Interviewer: The target is a DUF1934 domain-containing protein from a Halanaerobiaceae bacterium: MKRKIALSIRNEQDFGQDNTDLLEYKTVAFLYKKNEQYYILYPDENYNGARTYIKIQPEEESIIIYRYEPELQQSFRSGRTTTGRLETPYGIFNLEIDTRSLEIDLDKGELVLRYRLYLEGKYICLNYLKISWDIL

The starting antibody Fv, numbered sequentially along its heavy (HC) and light (LC) chains, is: VH: QVQLVQSGAEVKKPGASVKVSCKASGYSFLVSSIHWVRQAPGQGLEWIGEFFGFLDIKNYNEKFKSKATMTVDTSTNTAYMELSSLRSEDTAVYYCASARLFRPGYGLEYWGQGTLVTVSS VL: DIQMTQSPSSLSASVGDRVTITCSASSSVDSVYWYQQKPGKAPKLLIYDASRLQSGVPSRFSGSGSGTDYTFTISSLQPEDIATYYCQQHKNNISTFGQGTKVEIK

In silico complex, binder last:
């Protein structure tokens, strides 16, 4: 199954001390279903159209976000700490992601995640990430 | 709203030192690259260095390596630059500017208002 | 260190004119950024990654280039565009500004 979607990504990052940053991105993407797994594929125009995917595994309560270049790999598993990678001008950093909550609602077309982010073992921020889509 | 607010103008004698501050509101210096840039009267922009607060990485323009010392206090969200052994040619407006790690594009998106440092005998 | 040479150092043009500023690096750089500075004010980022328009910047501003040669263009000069424009590169954790280009209305 392949469906054209209007994708919306909103991430609120809380650094503490009333320092909050908001990242928003909207694009046209494609939703694929294979067996019980779902994939959202899109070009990220903020990174020169870099190929990016979101893998959704509802039964495993697991989400993976991957951007090809510059590299970003984030894994989310409900109630678990997972690892990832982030390519920056200062090098490639190892991520740790402590997923505090993860809600998958495929009927509504919505993913809601709350997680703590660590870079090279150092705590950075609390993230409230909402990924949503409408079938076009 | 992101703001960078710098300390006020300073008048110094040759051989003295000065410490310029740059306080951020609306985001955290922890995951920001903080740059210091100077502009002498009637002159162009000159890059002094950067401080990447996440890893305490300091990169200086070689010209300023023995002149400038950059620090960041993440508890007060304030960056500092200390200039030592001041000379008359150090008279300039000193800007702080920043780029955020998690924003697309790595350019100096935010700038302080500048701090005039005057060195005269 | 990589040096950035801007050309011209100053120019005077009429409202509506196309204005072009170039920036040459002494060796290959990863990308170039363009800033506008009005008298008495801090610089403002206009273009990042050679060609990407910063949020809130009018579409008459554009940039292009790669390697050592970069170009900044104002497609139709407006009175509020009177300023000095700077290119900047960042490579190997060292940054360099061009010397600036002063743009005036004649």

Designer: Every structure and shift in binding here is a prediction, not a measurement.

Interviewer: LC Ser31 has no steady target contact. Is LC Ser31Tyr predicted to be affinity-enhancing, affinity-reducing or affinity-neutral?

Designer: Affinity-neutral. The tyrosine reaches target Pro89, but that contact apparently adds little here. The starting design remains the parent, the one we build on.

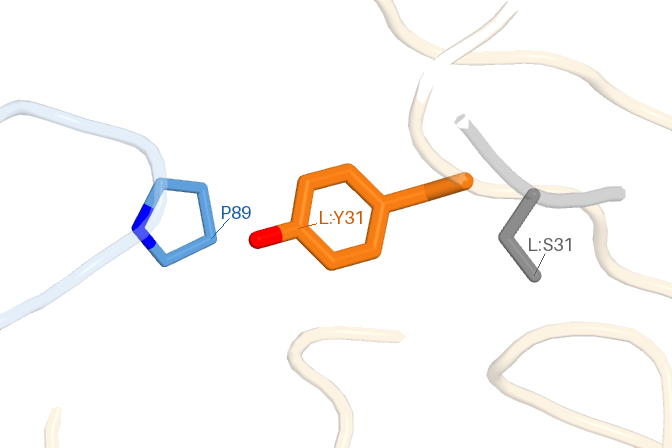
LC Ser31Tyr, with the old side chain gray, the new one orange and target Pro89 blue. Here and below, any dashes link polar atoms that lie close in one sampled model; only those that persist from model to model count as bonds in the text.

Interviewer: HC Arg103 forms a salt bridge with target Asp21 and touches Leu23. Does HC Arg103Gly hurt predicted binding?

Designer: No, it is essentially unchanged, so the parent stays. Both contacts disappear, but HC Tyr106 gains a hydrogen bond to the target's Glu87 backbone, which may compensate.

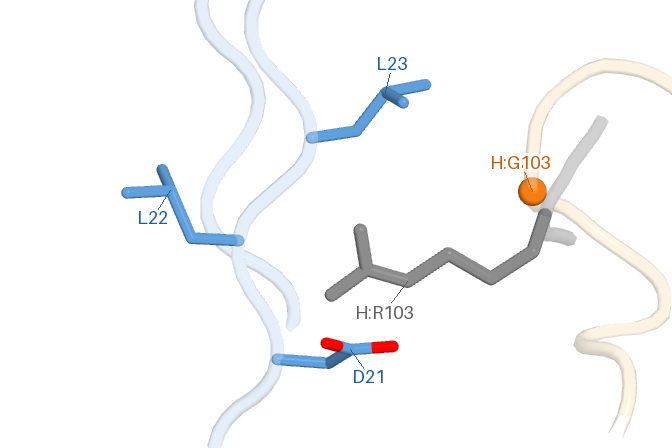
HC Arg103Gly beside target Asp21, Leu22 and Leu23.

Interviewer: HC Ser28 rests against target Phe15. If we make HC Ser28Asp, do we lose affinity?

Designer: Yes, predicted affinity falls. No reliable pose emerges, so I can only suggest that a charge sits poorly beside that aromatic ring.

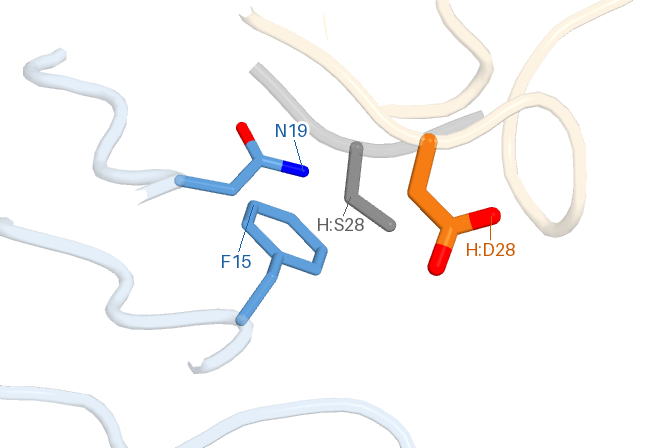
HC Ser28Asp near target Phe15 and Asn19.

Interviewer: At that same contact with target Phe15, does the HC Ser28His variant lose affinity?

Designer: Yes, computed affinity is lost, and the pose is again uncertain. Both replacements are larger than serine, so space may be limited. Serine stays.

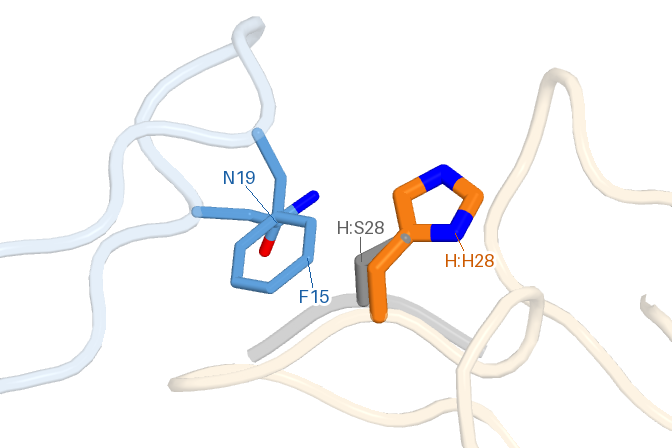
HC Ser28His near target Phe15 and Asn19.

Interviewer: HC Phe54 lies against target Leu119, Glu120, Lys122 and Ile124, while HC Arg100 pairs with target Asp21. What is the net effect of HC Phe54Tyr with HC Arg100Lys?

Designer: A net loss in predicted binding. Both changes are conservative, and without a trustworthy pose or separate variants, I cannot say which is responsible.

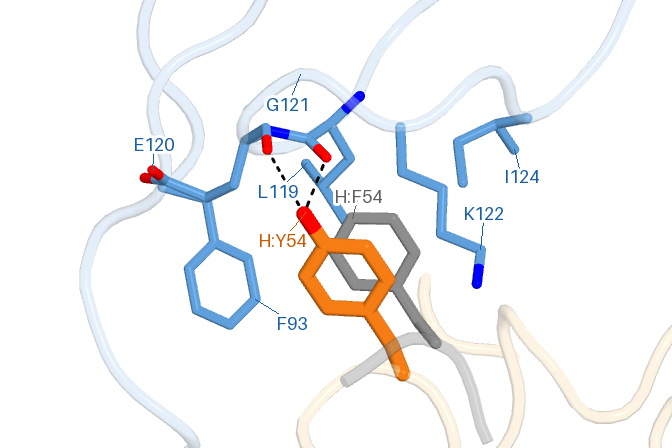
HC Phe54Tyr among target Phe93, Leu119, Glu120, Lys122 and Ile124.

Interviewer: On that same patch, explain whether HC Phe54Val gains or loses affinity.

Designer: Neither; modelled affinity is conserved, and the parent stays. Valine still touches target Leu119, and its backbone hydrogen-bonds to Lys122. A smaller hydrophobic residue seems sufficient.

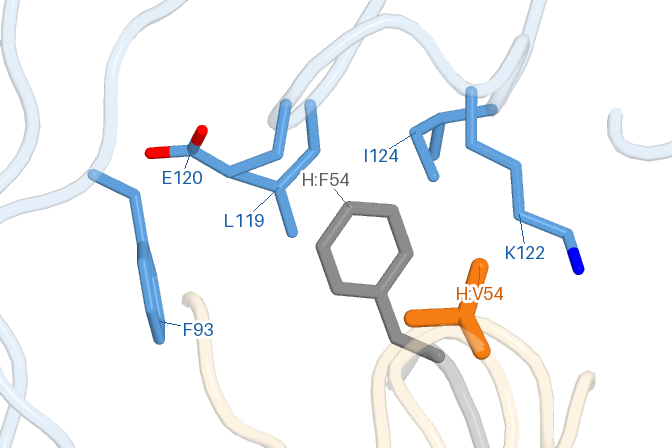
HC Phe54Val among target Phe93, Leu119, Glu120, Lys122 and Ile124.

Interviewer: HC Val31 contacts target Phe15 and Ile124; LC His90 has no stable target partner. How would you categorise HC Val31Ala with LC His90Arg?

Designer: Strongly affinity-enhancing in the prediction, and this becomes the parent. Alanine only grazes the old partners, arginine hydrogen-bonds to target Tyr90, and LC Asn93 bonds to the target's Pro89 backbone. A better hold on that loop may explain it, as might reduced crowding; neither change is isolated.

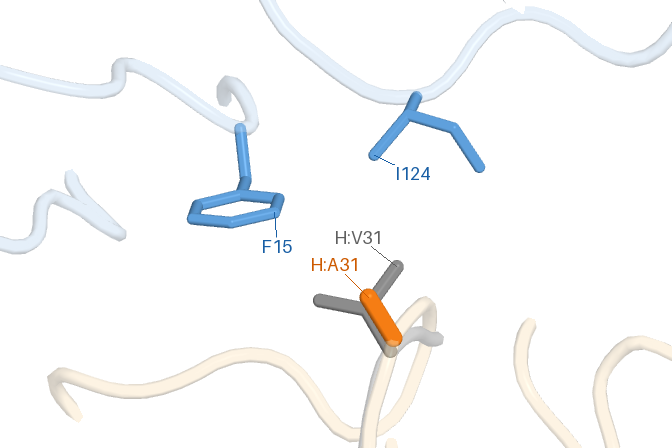
HC Val31Ala beside target Phe15 and Ile124.

Interviewer: HC Phe102 sits against target Leu86, Leu117 and Ile124. Does HC Phe102Leu hurt binding?

Designer: No, it is predicted to help, and it carries forward. Leucine meets target Phe15, Leu117 and Leu119, perhaps fitting these hydrophobic strands better than a flat ring. Target Tyr90 also trades hydrogen bonds with HC Ser33 and Glu50 for one with HC His35.

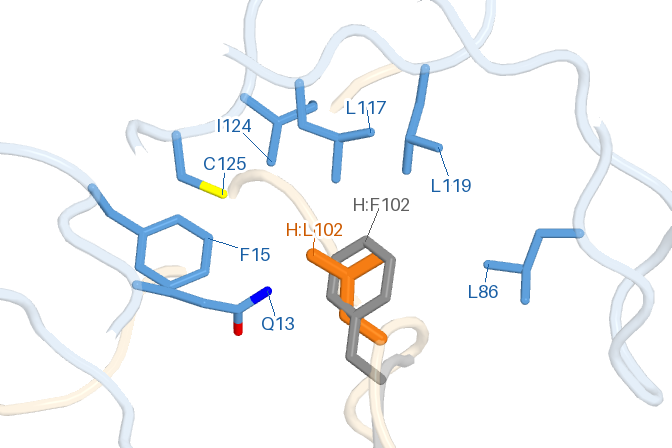
HC Phe102Leu among target Phe15, Leu86, Leu117, Leu119 and Ile124.

Interviewer: HC Arg103 still holds target Asp21 and Leu23. HC Tyr106 hydrogen-bonds to target Tyr47 and covers Thr88, Pro89 and Tyr90. If we make HC Arg103Gly and HC Tyr106Gly, do we lose affinity?

Designer: Yes, predicted affinity falls. HC Gly103 merely brushes target Tyr47, and HC Gly106 retains only a backbone hydrogen bond to target Tyr90. Losing the arginine alone is tolerated in the starting design, but losing both side chains may remove too much contact.

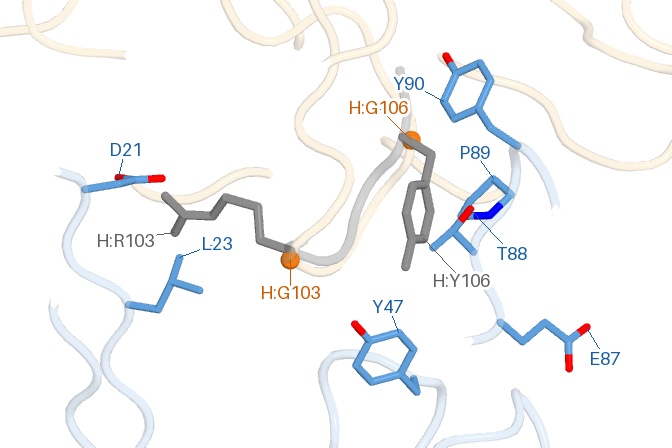
HC Arg103Gly and Tyr106Gly with target Asp21, Leu23, Tyr47, Pro89 and Tyr90.

Interviewer: HC Phe54 now touches target Phe93 alongside its earlier partners. Does the HC Phe54Lys variant lose affinity?

Designer: Yes, the predicted loss is large. Lysine contacts only target Lys122, abandoning the hydrophobic residues and bringing like charges together. Since valine is tolerated, nonpolar character probably matters more than a ring.

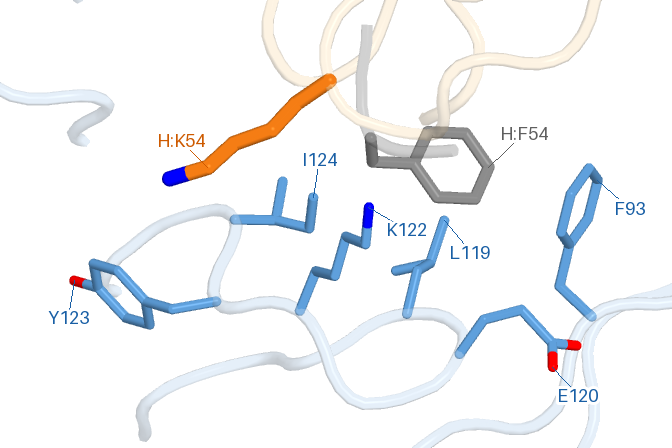
HC Phe54Lys among target Phe93, Leu119, Glu120, Lys122 and Ile124.

Interviewer: HC Phe52 touches target Tyr90 and Phe93, and HC Tyr106 covers the target's Pro89 loop. What is the net effect of HC Phe52Leu with HC Tyr106Gly?

Designer: No net effect on computed binding, so neither is kept. Leucine retains target Phe93, and glycine the backbone bond to target Tyr90. HC Arg103 gains a hydrogen bond to target Gln13, possibly cushioning the loss of the tyrosine.

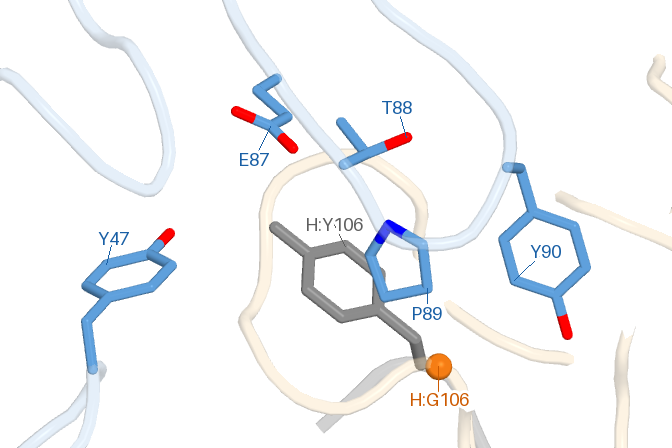
HC Tyr106Gly beside target Tyr47, Thr88, Pro89 and Tyr90.

Interviewer: Next to HC Arg103 and its salt bridge, HC Pro104 rests on target Asn46 and Tyr47. Does HC Arg103Gly with HC Pro104Gly gain or lose affinity?

Designer: It loses a great deal of predicted affinity. Both glycines only skim the target, and HC His35 lets go of target Tyr90. Adjacent glycines may leave this binder loop too flexible.

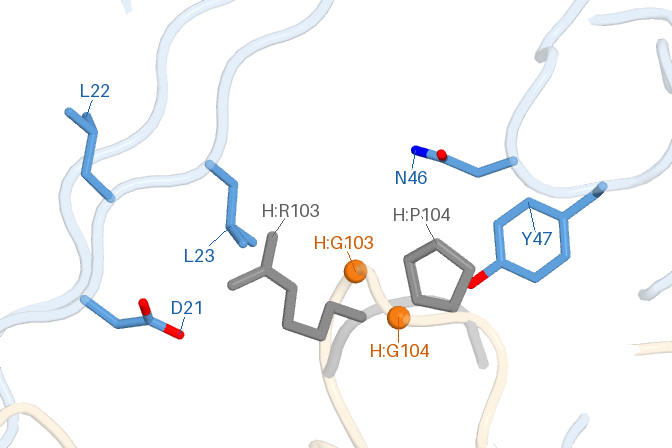
HC Arg103Gly and Pro104Gly with target Asp21, Leu23, Asn46 and Tyr47.

Interviewer: Returning to the ring against target Tyr90 and Phe93, how would you categorise HC Phe52Leu alone?

Designer: Affinity-neutral as modelled, so the parent stands. This time leucine keeps target Tyr90 instead of Phe93, suggesting that contact with either ring can suffice.

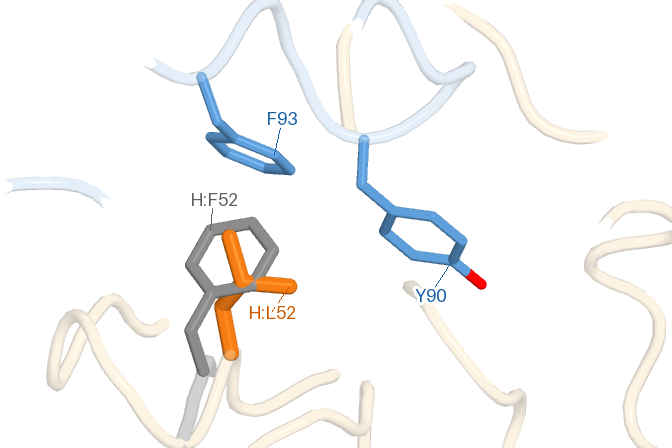
HC Phe52Leu beside target Tyr90 and Phe93.

Interviewer: HC Leu30 contacts target Lys122 and Ile124, and HC Pro104 contacts target Asn46 and Tyr47. Does HC Leu30Phe with HC Pro104Leu hurt binding?

Designer: Yes, it hurts predicted binding badly. Phenylalanine meets target Phe15 and Ile124, while leucine scarcely reaches proline's former partners. HC His35 again loses target Tyr90. Both variants lacking the proline fare poorly, hinting that it shapes the loop, though each carries another change.

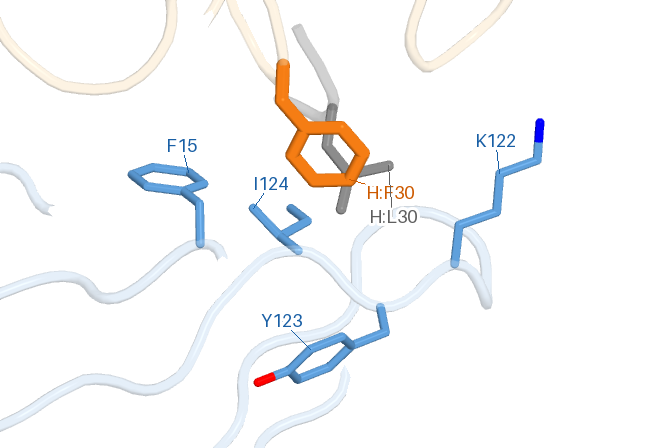
HC Leu30Phe near target Phe15, Lys122 and Ile124.

Interviewer: HC Ser33 touches target Tyr90, while LC Ser31 still lacks a steady contact. If we make HC Ser33Ala and LC Ser31Tyr, do we lose affinity?

Designer: No, we gain predicted affinity, and both join the parent. Alanine stays against target Tyr90, and tyrosine meets target Pro89. HC Ser33 no longer hydrogen-bonds to Tyr90 in the previous parent, so a methyl group may suit the ring better. The tyrosine alone is neutral, but in a different parent, so the credit remains uncertain.

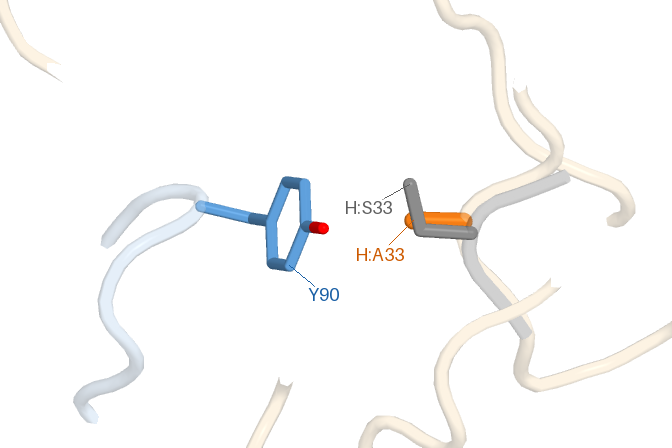
HC Ser33Ala beside target Tyr90.

Interviewer: HC Ser28 touches target Phe15. LC Arg90 now hydrogen-bonds to the target's Pro89 backbone and lies against its Tyr90. Does the variant with HC Ser28Ile and LC Arg90Phe lose affinity?

Designer: Yes, computed affinity drops sharply. Isoleucine keeps target Phe15, and phenylalanine touches target Pro89 but cannot supply that hydrogen bond. The missing bond, extra bulk at HC position 28, or both could be responsible.

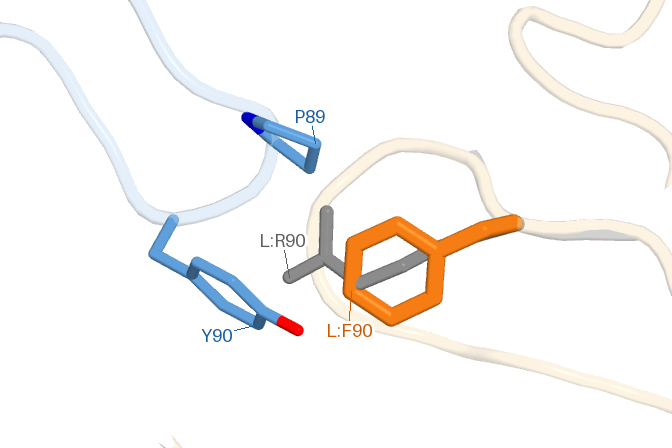
LC Arg90Phe near target Pro89 and Tyr90, with the old binder overlaid on the new pose.

Interviewer: Which design comes out best?

Designer: The one with HC Val31Ala, Ser33Ala and Phe102Leu, plus LC Ser31Tyr and His90Arg. It has a confidently modelled interface and is predicted to bind far better than the start: VH: QVQLVQSGAEVKKPGASVKVSCKASGYSFLASAIHWVRQAPGQGLEWIGEFFGFLDIKNYNEKFKSKATMTVDTSTNTAYMELSSLRSEDTAVYYCASARLLRPGYGLEYWGQGTLVTVSS VL: DIQMTQSPSSLSASVGDRVTITCSASSSVDYVYWYQQKPGKAPKLLIYDASRLQSGVPSRFSGSGSGTDYTFTISSLQPEDIATYYCQQRKNNISTFGQGTKVEIK

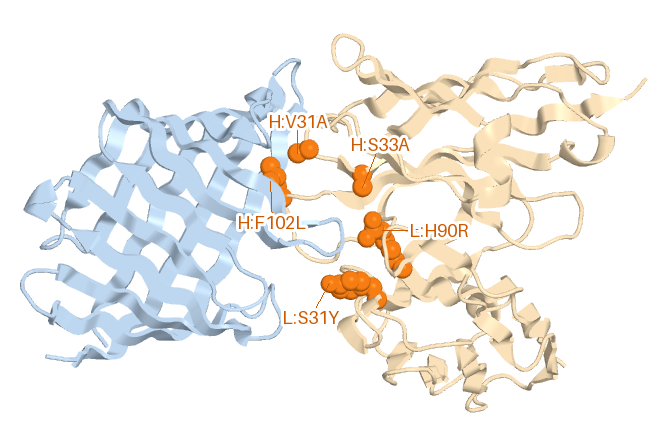
The whole final complex, target pale blue and binder pale orange, with changed side chains as orange spheres.

Interviewer: What does this target want from a binder?

Designer: The predictions favor enclosing target Pro89 and Tyr90, with hydrogen-bonding side chains at HC His35 and LC Arg90, a small HC Ala33, and rings at LC Tyr31 and HC Tyr106. On the target's strands they favor hydrophobic residues: leucine over phenylalanine at HC 102, phenylalanine or valine at HC 54, and phenylalanine or leucine at HC 52. HC Arg100 and Arg103 supply positive charge opposite target Asp21.

They also favor keeping the small HC Ser28 and avoiding lysine at HC 54. Less certainly, because the evidence comes from paired changes, they argue against replacing HC Pro104 or LC Arg90, or stripping HC Arg103 and Tyr106 together.